Student: The target is the protein GrpE from Bacillota: MSKKKKEETHLEQTSEPIRKDAQETKPAEADIVSAEAELKQVLLKSQERAEQMERDLGASKDQYLRLAAEYDNFRKRSQKERESAYQDAWADAVSRLLPVYDNLERALGQPTKDEAYRKGVELTMAQLSEIFEKMGVREIPAQGSAFDPAFHNAVMHTEDPSLGDGVVAEVFQKGFLLGDKVIRTAMVKVAN

The starting design is a 63-residue minibinder: MDEIKFELLKVIVNAAFLLAKNKEEEEEGKKEAVEFYEKLFGDDDLEEFKKELEKIFEEARKQ

Modelled complex:
Amino acid sequence: MSKKKKEETHLEQTSEPIRKDAQETKPAEADIVSAEAELKQVLLKSQERAEQMERDLGASKDQYLRLAAEYDNFRKRSQKERESAYQDAWADAVSRLLPVYDNLERALGQPTKDEAYRKGVELTMAQLSEIFEKMGVREIPAQGSAFDPAFHNAVMHTEDPSLGDGVVAEVFQKGFLLGDKVIRTAMVKVAN
Amino acid sequence: MDEIKFELLKVIVNAAFLLAKNKEEEEEGKKEAVEFYEKLFGDDDLEEFKKELEKIFEEARKQ
Repeated sequence: MSKKKKEETHLEQTSEPIRKDAQETKPAEADIVSAEAELKQVLLKSQERAEQMERDLGASKDQYLRLAAEYDNFRKRSQKERESAYQDAWADAVSRLLPVYDNLERALGQPTKDEAYRKGVELTMAQLSEIFEKMGVREIPAQGSAFDPAFHNAVMHTEDPSLGDGVVAEVFQKGFLLGDKVIRTAMVKVAN
Repeated sequence: MDEIKFELLKVIVNAAFLLAKNKEEEEEGKKEAVEFYEKLFGDDDLEEFKKELEKIFEEARKQ
């Protein structure tokens, strides 16, 4: 196991040359002039360091501001992505509810003498419709509208002179939107 | 949005009960309600929900 040695800065053996030149009277003036030159050099180097430190501080400030802006942009993007994922999850849940909606709608269309049953189906459908409204789920306009393949699925065509060409003549199954997202297209009959 | 989750669950349970015409449709309705509960709440209290669901259908049969 090798020993770690501390590297000591050895004391220079500056027992300075002891005044070997101490008796020169002219060197006293030369020493003053040399000291002034050395002091000017120290001041110049100090100014250069200060200028460099100012440039480095400015660069560091600029980098900090850039990083802060990049972080803020990342935060905004991450929030938008979370909101989109939340909307997609609700759209998936609603799409799984649509068969129930279709069944309730069919039950409402069937005559019955059982008033308790009929009222129960009516109340359940009203509750579902209210929840859809709170969620921002909207029925796709279909009956009498111009056919649009982004919103309607044409499963049948008919000739009807009283309707314009490409008009939705009948709705077999309602379509729905969540905001701008089509959850399900409406299943329709289109007039030619 | 816990309120909307409970309102949706109530609708699914009511629809399953009202729309079932026979035992087979009753079991399909219960299965759908269980799947919907899992979608909304995960596994939390799933077995308790199943028990409550069975109670609802049993009470309805006695009327």

Where do they meet?

Tutor: All structures and outcomes here come from a prediction model, and real binding may differ. The site is helical, with a hydrophobic stretch that includes the target's W90, L97, V100, L104, L128, I131 and M135. The binder's first helix lies along it, using I4, L8, V11, I12, L18 and L19, and its second helix adds F36. Binder E7 forms a salt bridge with target K134, and binder K39 with target D92.

Student: What does L18A+F36Q do to the binder?

Tutor: Predicted affinity decreases sharply. In the parent sequence, L18 rests against the target's Y117, G120 and V121, and F36 against L97. The variant cannot be placed reliably. Both mutations remove hydrophobic bulk, a likely cause, but their effects can't be separated.

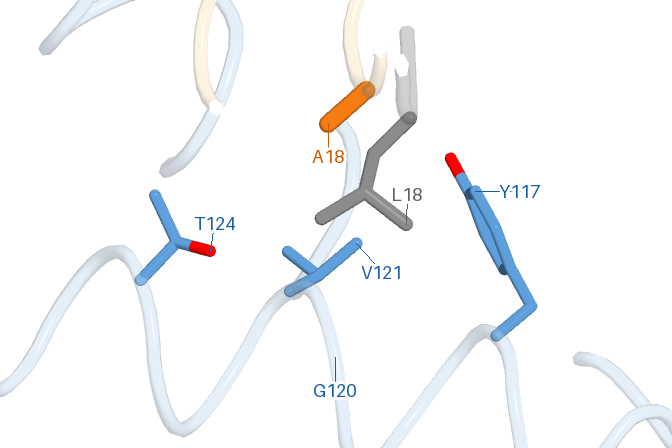
L18A laid onto the parent's pose near target Y117, G120, V121 and T124, with the old side chain gray, the new one orange and target residues blue. These views use one predicted model apiece and draw its polar contacts as dashes; a bond that most other predictions lack is treated as absent in the text.

Student: And K10Q?

Tutor: The calculation strongly favors it. K10, on the first helix, has no lasting contact with the target, whereas Q10 hydrogen-bonds to target Q127. A neutral amide can both donate and accept hydrogen bonds, which probably suits that partner. This variant becomes the parent sequence.

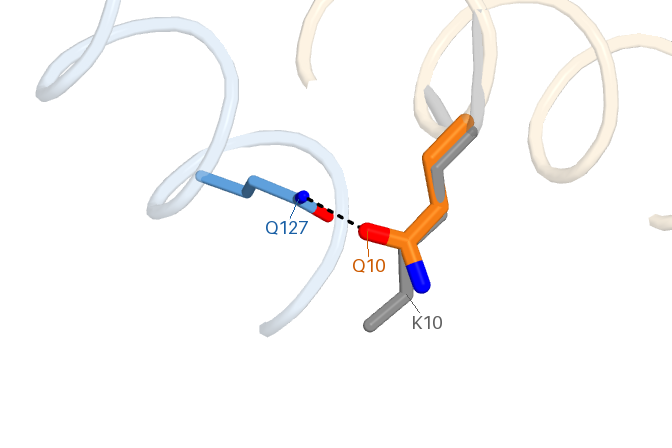
K10Q beside target Q127.

Student: What about L8N+Q10M?

Tutor: The modelled interface deteriorates badly, leaving no dependable pose. L8 normally nestles among the target's W90, L97, I131 and M135, where a polar asparagine would be a poor fit. Methionine also can't reproduce Q10's hydrogen bond to Q127. Either loss could be responsible.

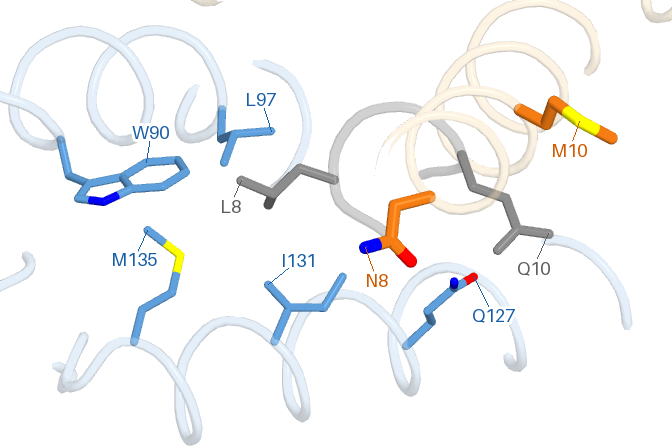
L8N+Q10M overlaid on the parent's pose, with target W90, L97, Q127, I131 and M135.

Student: How does M1F+E7K fare?

Tutor: It is predicted to be highly deleterious. At the binder's tip, M1 only grazes target Y86 and W90, while F1 packs against Y86. K7 keeps E7's contact with I131 but replaces the salt bridge to K134 with neighboring positive charges. Elsewhere, binder I4 gains contact with W90, and K39 loses its packing against D92. The charge reversal may contribute, though this pair alone can't show that.

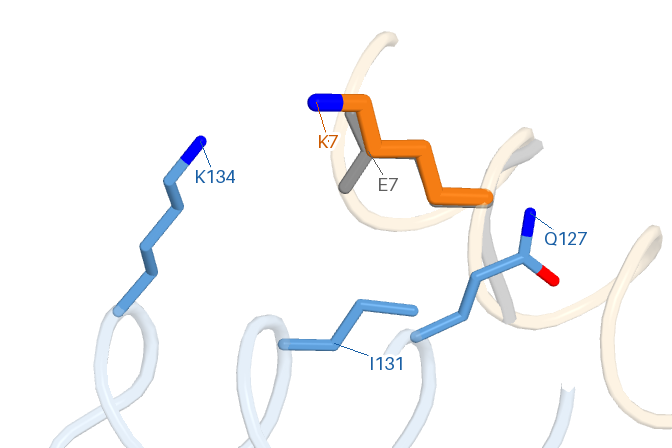
E7K with target Q127, I131 and K134.

Student: And M1F by itself?

Tutor: Predicted binding is reduced. F1 again reaches target Y86, so the contacts don't explain the loss. The drop is smaller than for the pair, suggesting that E7K adds a cost in that setting.

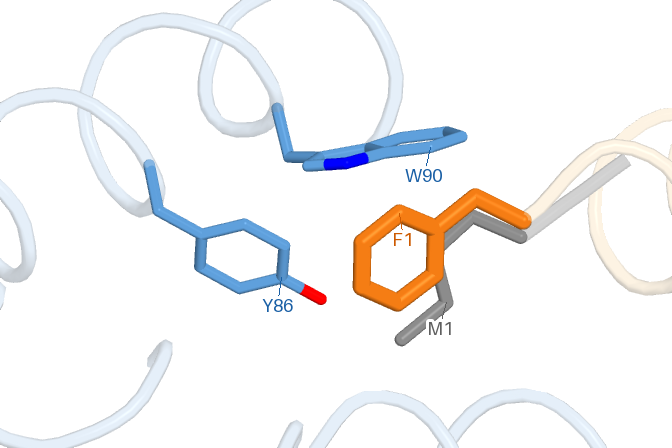
M1F near target Y86 and W90.

Student: What happens with K39F, on the second helix?

Tutor: Predicted affinity increases. The salt bridge to target D92 goes, but the ring lies against D92, A93 and R96. Broader packing plausibly outweighs an exposed ion pair, even though binder L8 loses contact with W90, and L18 with Y117. F39 joins Q10 in the parent sequence.

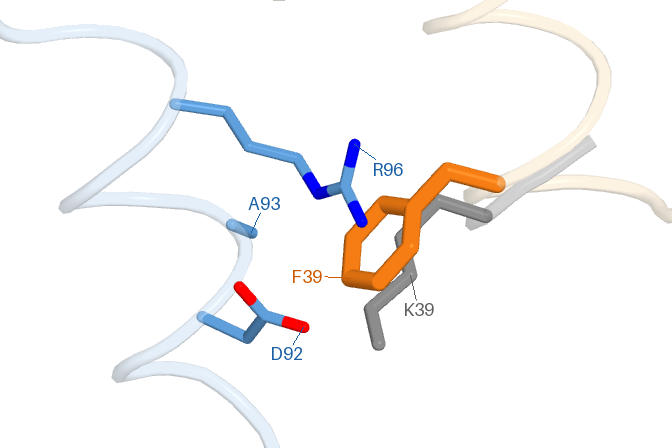
K39F with target D92, A93 and R96.

Student: What is the result of V11A+L18K?

Tutor: This variant is heavily disfavored by the calculation, and its position on the target is uncertain. V11 packs against target Q127 and L128, and L18 against G120 and V121. Alanine would leave a gap and lysine would put charge on a nonpolar patch, but neither is tested alone.

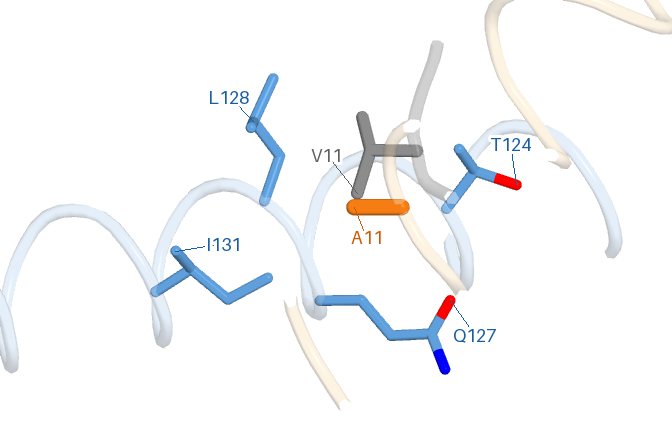
V11A among target T124, Q127, L128 and I131.

Student: How about L19M?

Tutor: Predicted binding is reduced. Methionine touches the same target residues, N103 and L104, and binder L8 even regains W90. The contacts give no clear reason, though branched leucine may fit better than a flexible chain.

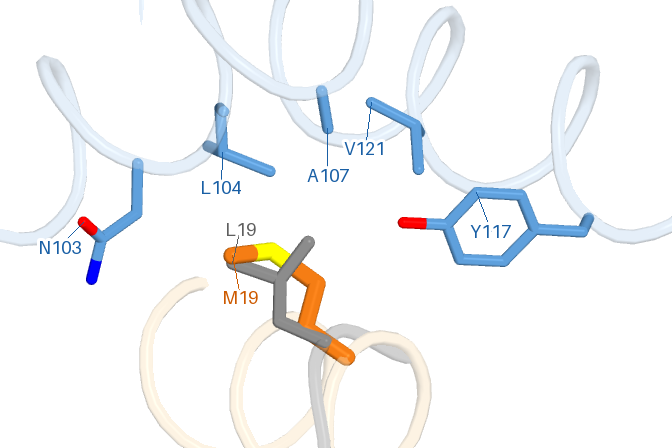
L19M with target N103, L104, A107, Y117 and V121.

Student: And A15R?

Tutor: Predicted affinity falls steeply. A15, on the first helix, lightly touches the target's V100, L104 and T124. With arginine, no convincing pose emerges, presumably because a long, charged side chain can't fit that mostly nonpolar space.

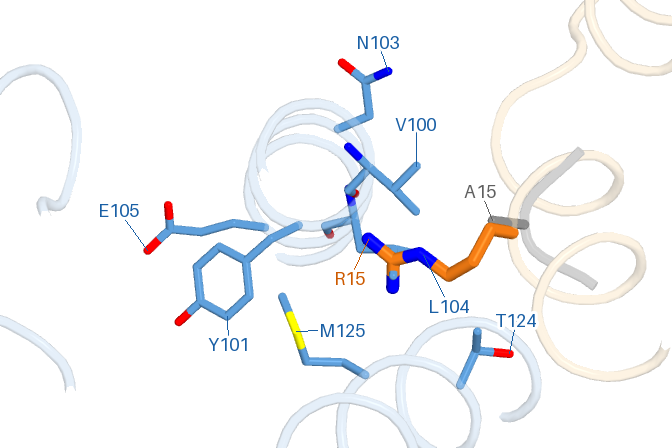
A15R laid onto the parent's pose, with target V100, Y101, N103, L104, E105, T124 and M125.

Student: What does E7I do?

Tutor: The modelled interface deteriorates severely, and the binder has no reliable placement. E7 both packs against target I131 and pairs with K134. Isoleucine could offer the packing but not the charge, which may be part of the problem.

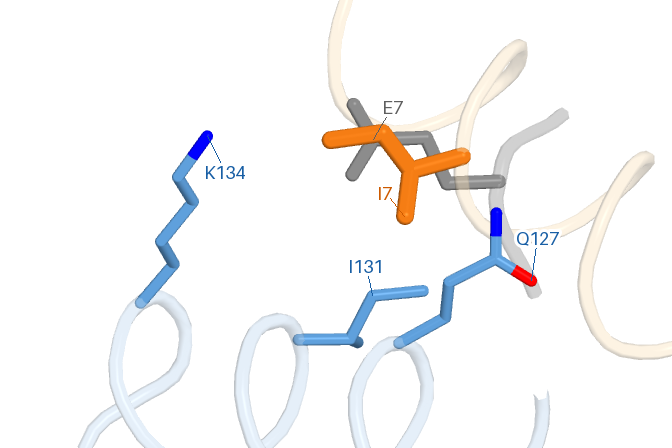
E7I near target Q127, I131 and K134.

Student: What about A15S?

Tutor: It is predicted to be neutral, so the parent sequence stays. Serine brushes target V100, L104 and T124 just as alanine does. Set beside arginine, this suggests that the position tolerates some polarity if the side chain stays small.

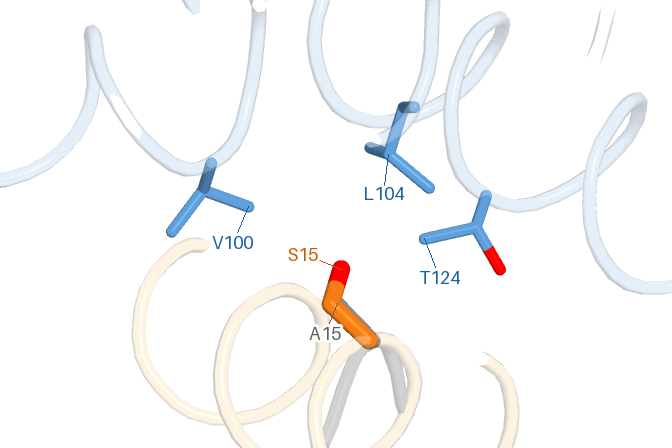
A15S with target V100, L104 and T124.

Student: And N14M?

Tutor: The calculation disfavors it. N14, on the first helix, makes light contact with target T124 and Q127, and methionine keeps only a faint touch on T124. An amide may suit these polar neighbors better, but such weak contacts explain little.

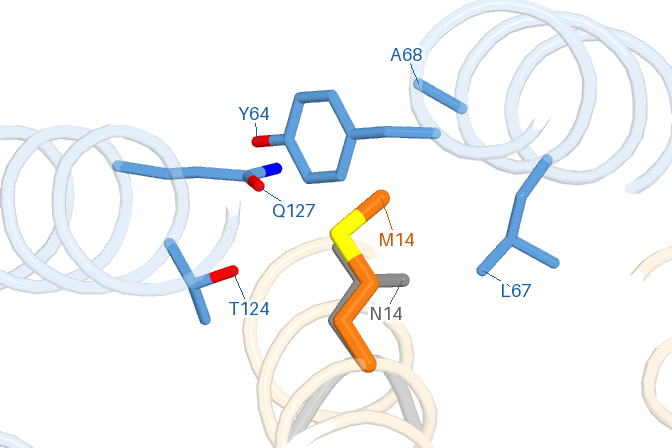
N14M with the old binder laid onto the new pose, showing target Y64, L67, A68, T124 and Q127.

Student: How does I12V+L18W come out?

Tutor: Predicted binding is improved. The shorter V12 keeps target L97 but loses V100. W18 spreads over A116, Y117 and G120, where leucine covers G120 and V121. Glycine and alanine leave room for a broad ring, so tryptophan may be the reason, though no variant isolates it. Binder N14 also now packs against T124 and takes over the hydrogen bond to Q127 from Q10. Both mutations enter the parent sequence.

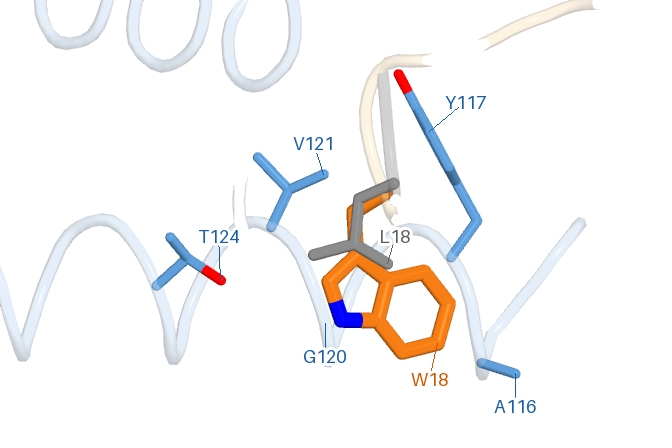
L18W with target A116, Y117, G120, V121 and T124.

Student: What about F39E?

Tutor: Predicted affinity decreases. Glutamate forms a salt bridge with target R96 but sits near the negative D92, and the ring's packing disappears, although binder F36 picks up A93. Lysine faces the mirror problem, so with opposite charges side by side, a neutral ring seems the better match.

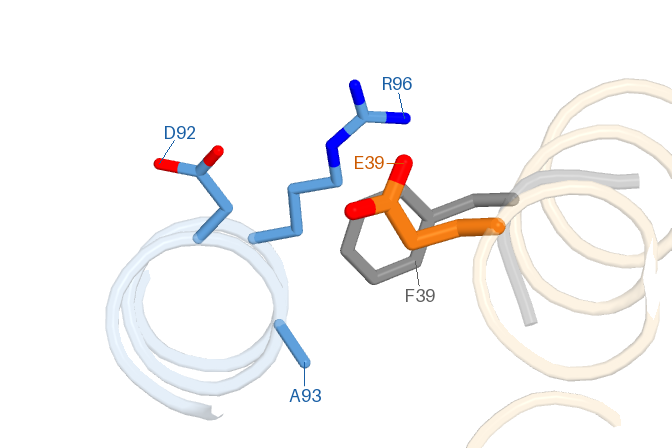
F39E with target D92, A93 and R96.

Student: And I4V+E7K?

Tutor: Predicted binding is essentially unchanged, and the parent sequence is kept. V4 holds on to target W90 and M135 and adds I131. K7 still packs against I131, again with a like charge near K134. The valine may compensate, or this parent may tolerate the reversal better. Either way, the salt bridge is not always required.

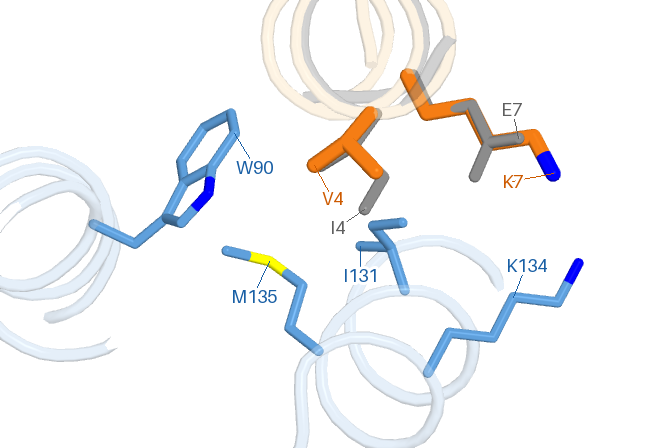
I4V+E7K with target W90, I131, K134 and M135.

Student: Which design is best overall?

Tutor: The one carrying K10Q+I12V+L18W+K39F, which has a confidently modelled interface and is strongly favored over the start: MDEIKFELLQVVVNAAFWLAKNKEEEEEGKKEAVEFYEFLFGDDDLEEFKKELEKIFEEARKQ

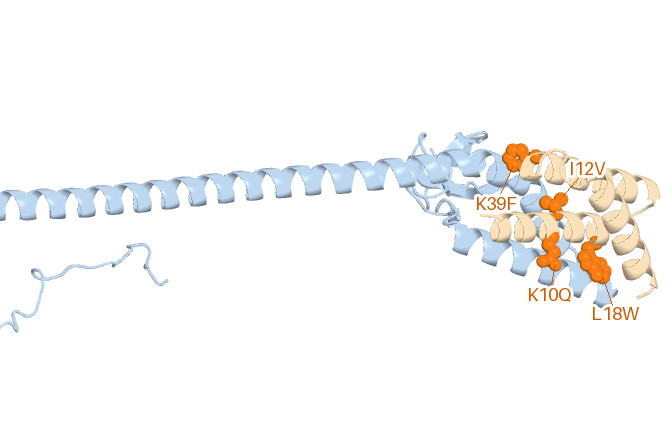
The final complex, with the target pale blue, the binder pale orange and side chains that differ from the start as orange spheres.

Student: So what does this target want from a binder?

Tutor: The predictions favor a hydrophobic helix face, with binder positions 4, 8, 11 and 12 covering the target's W90, L97, L128, I131 and M135, leucine at 19 against L104, and F36 against L97. They favor phenylalanine at 39 across D92, A93 and R96, and tryptophan at 18 over A116, Y117 and G120, at least alongside V12. Amides suit 10 and 14 near Q127, and position 15 should stay small. Glutamate is the safest choice at 7, opposite K134.

They disfavor phenylalanine at 1, isoleucine at 7, methionine at 14 or 19, arginine at 15 and charge at 39. Shrinking or adding polarity at 8, 11, 18 and 36 also looks risky, though that evidence comes only from paired mutations.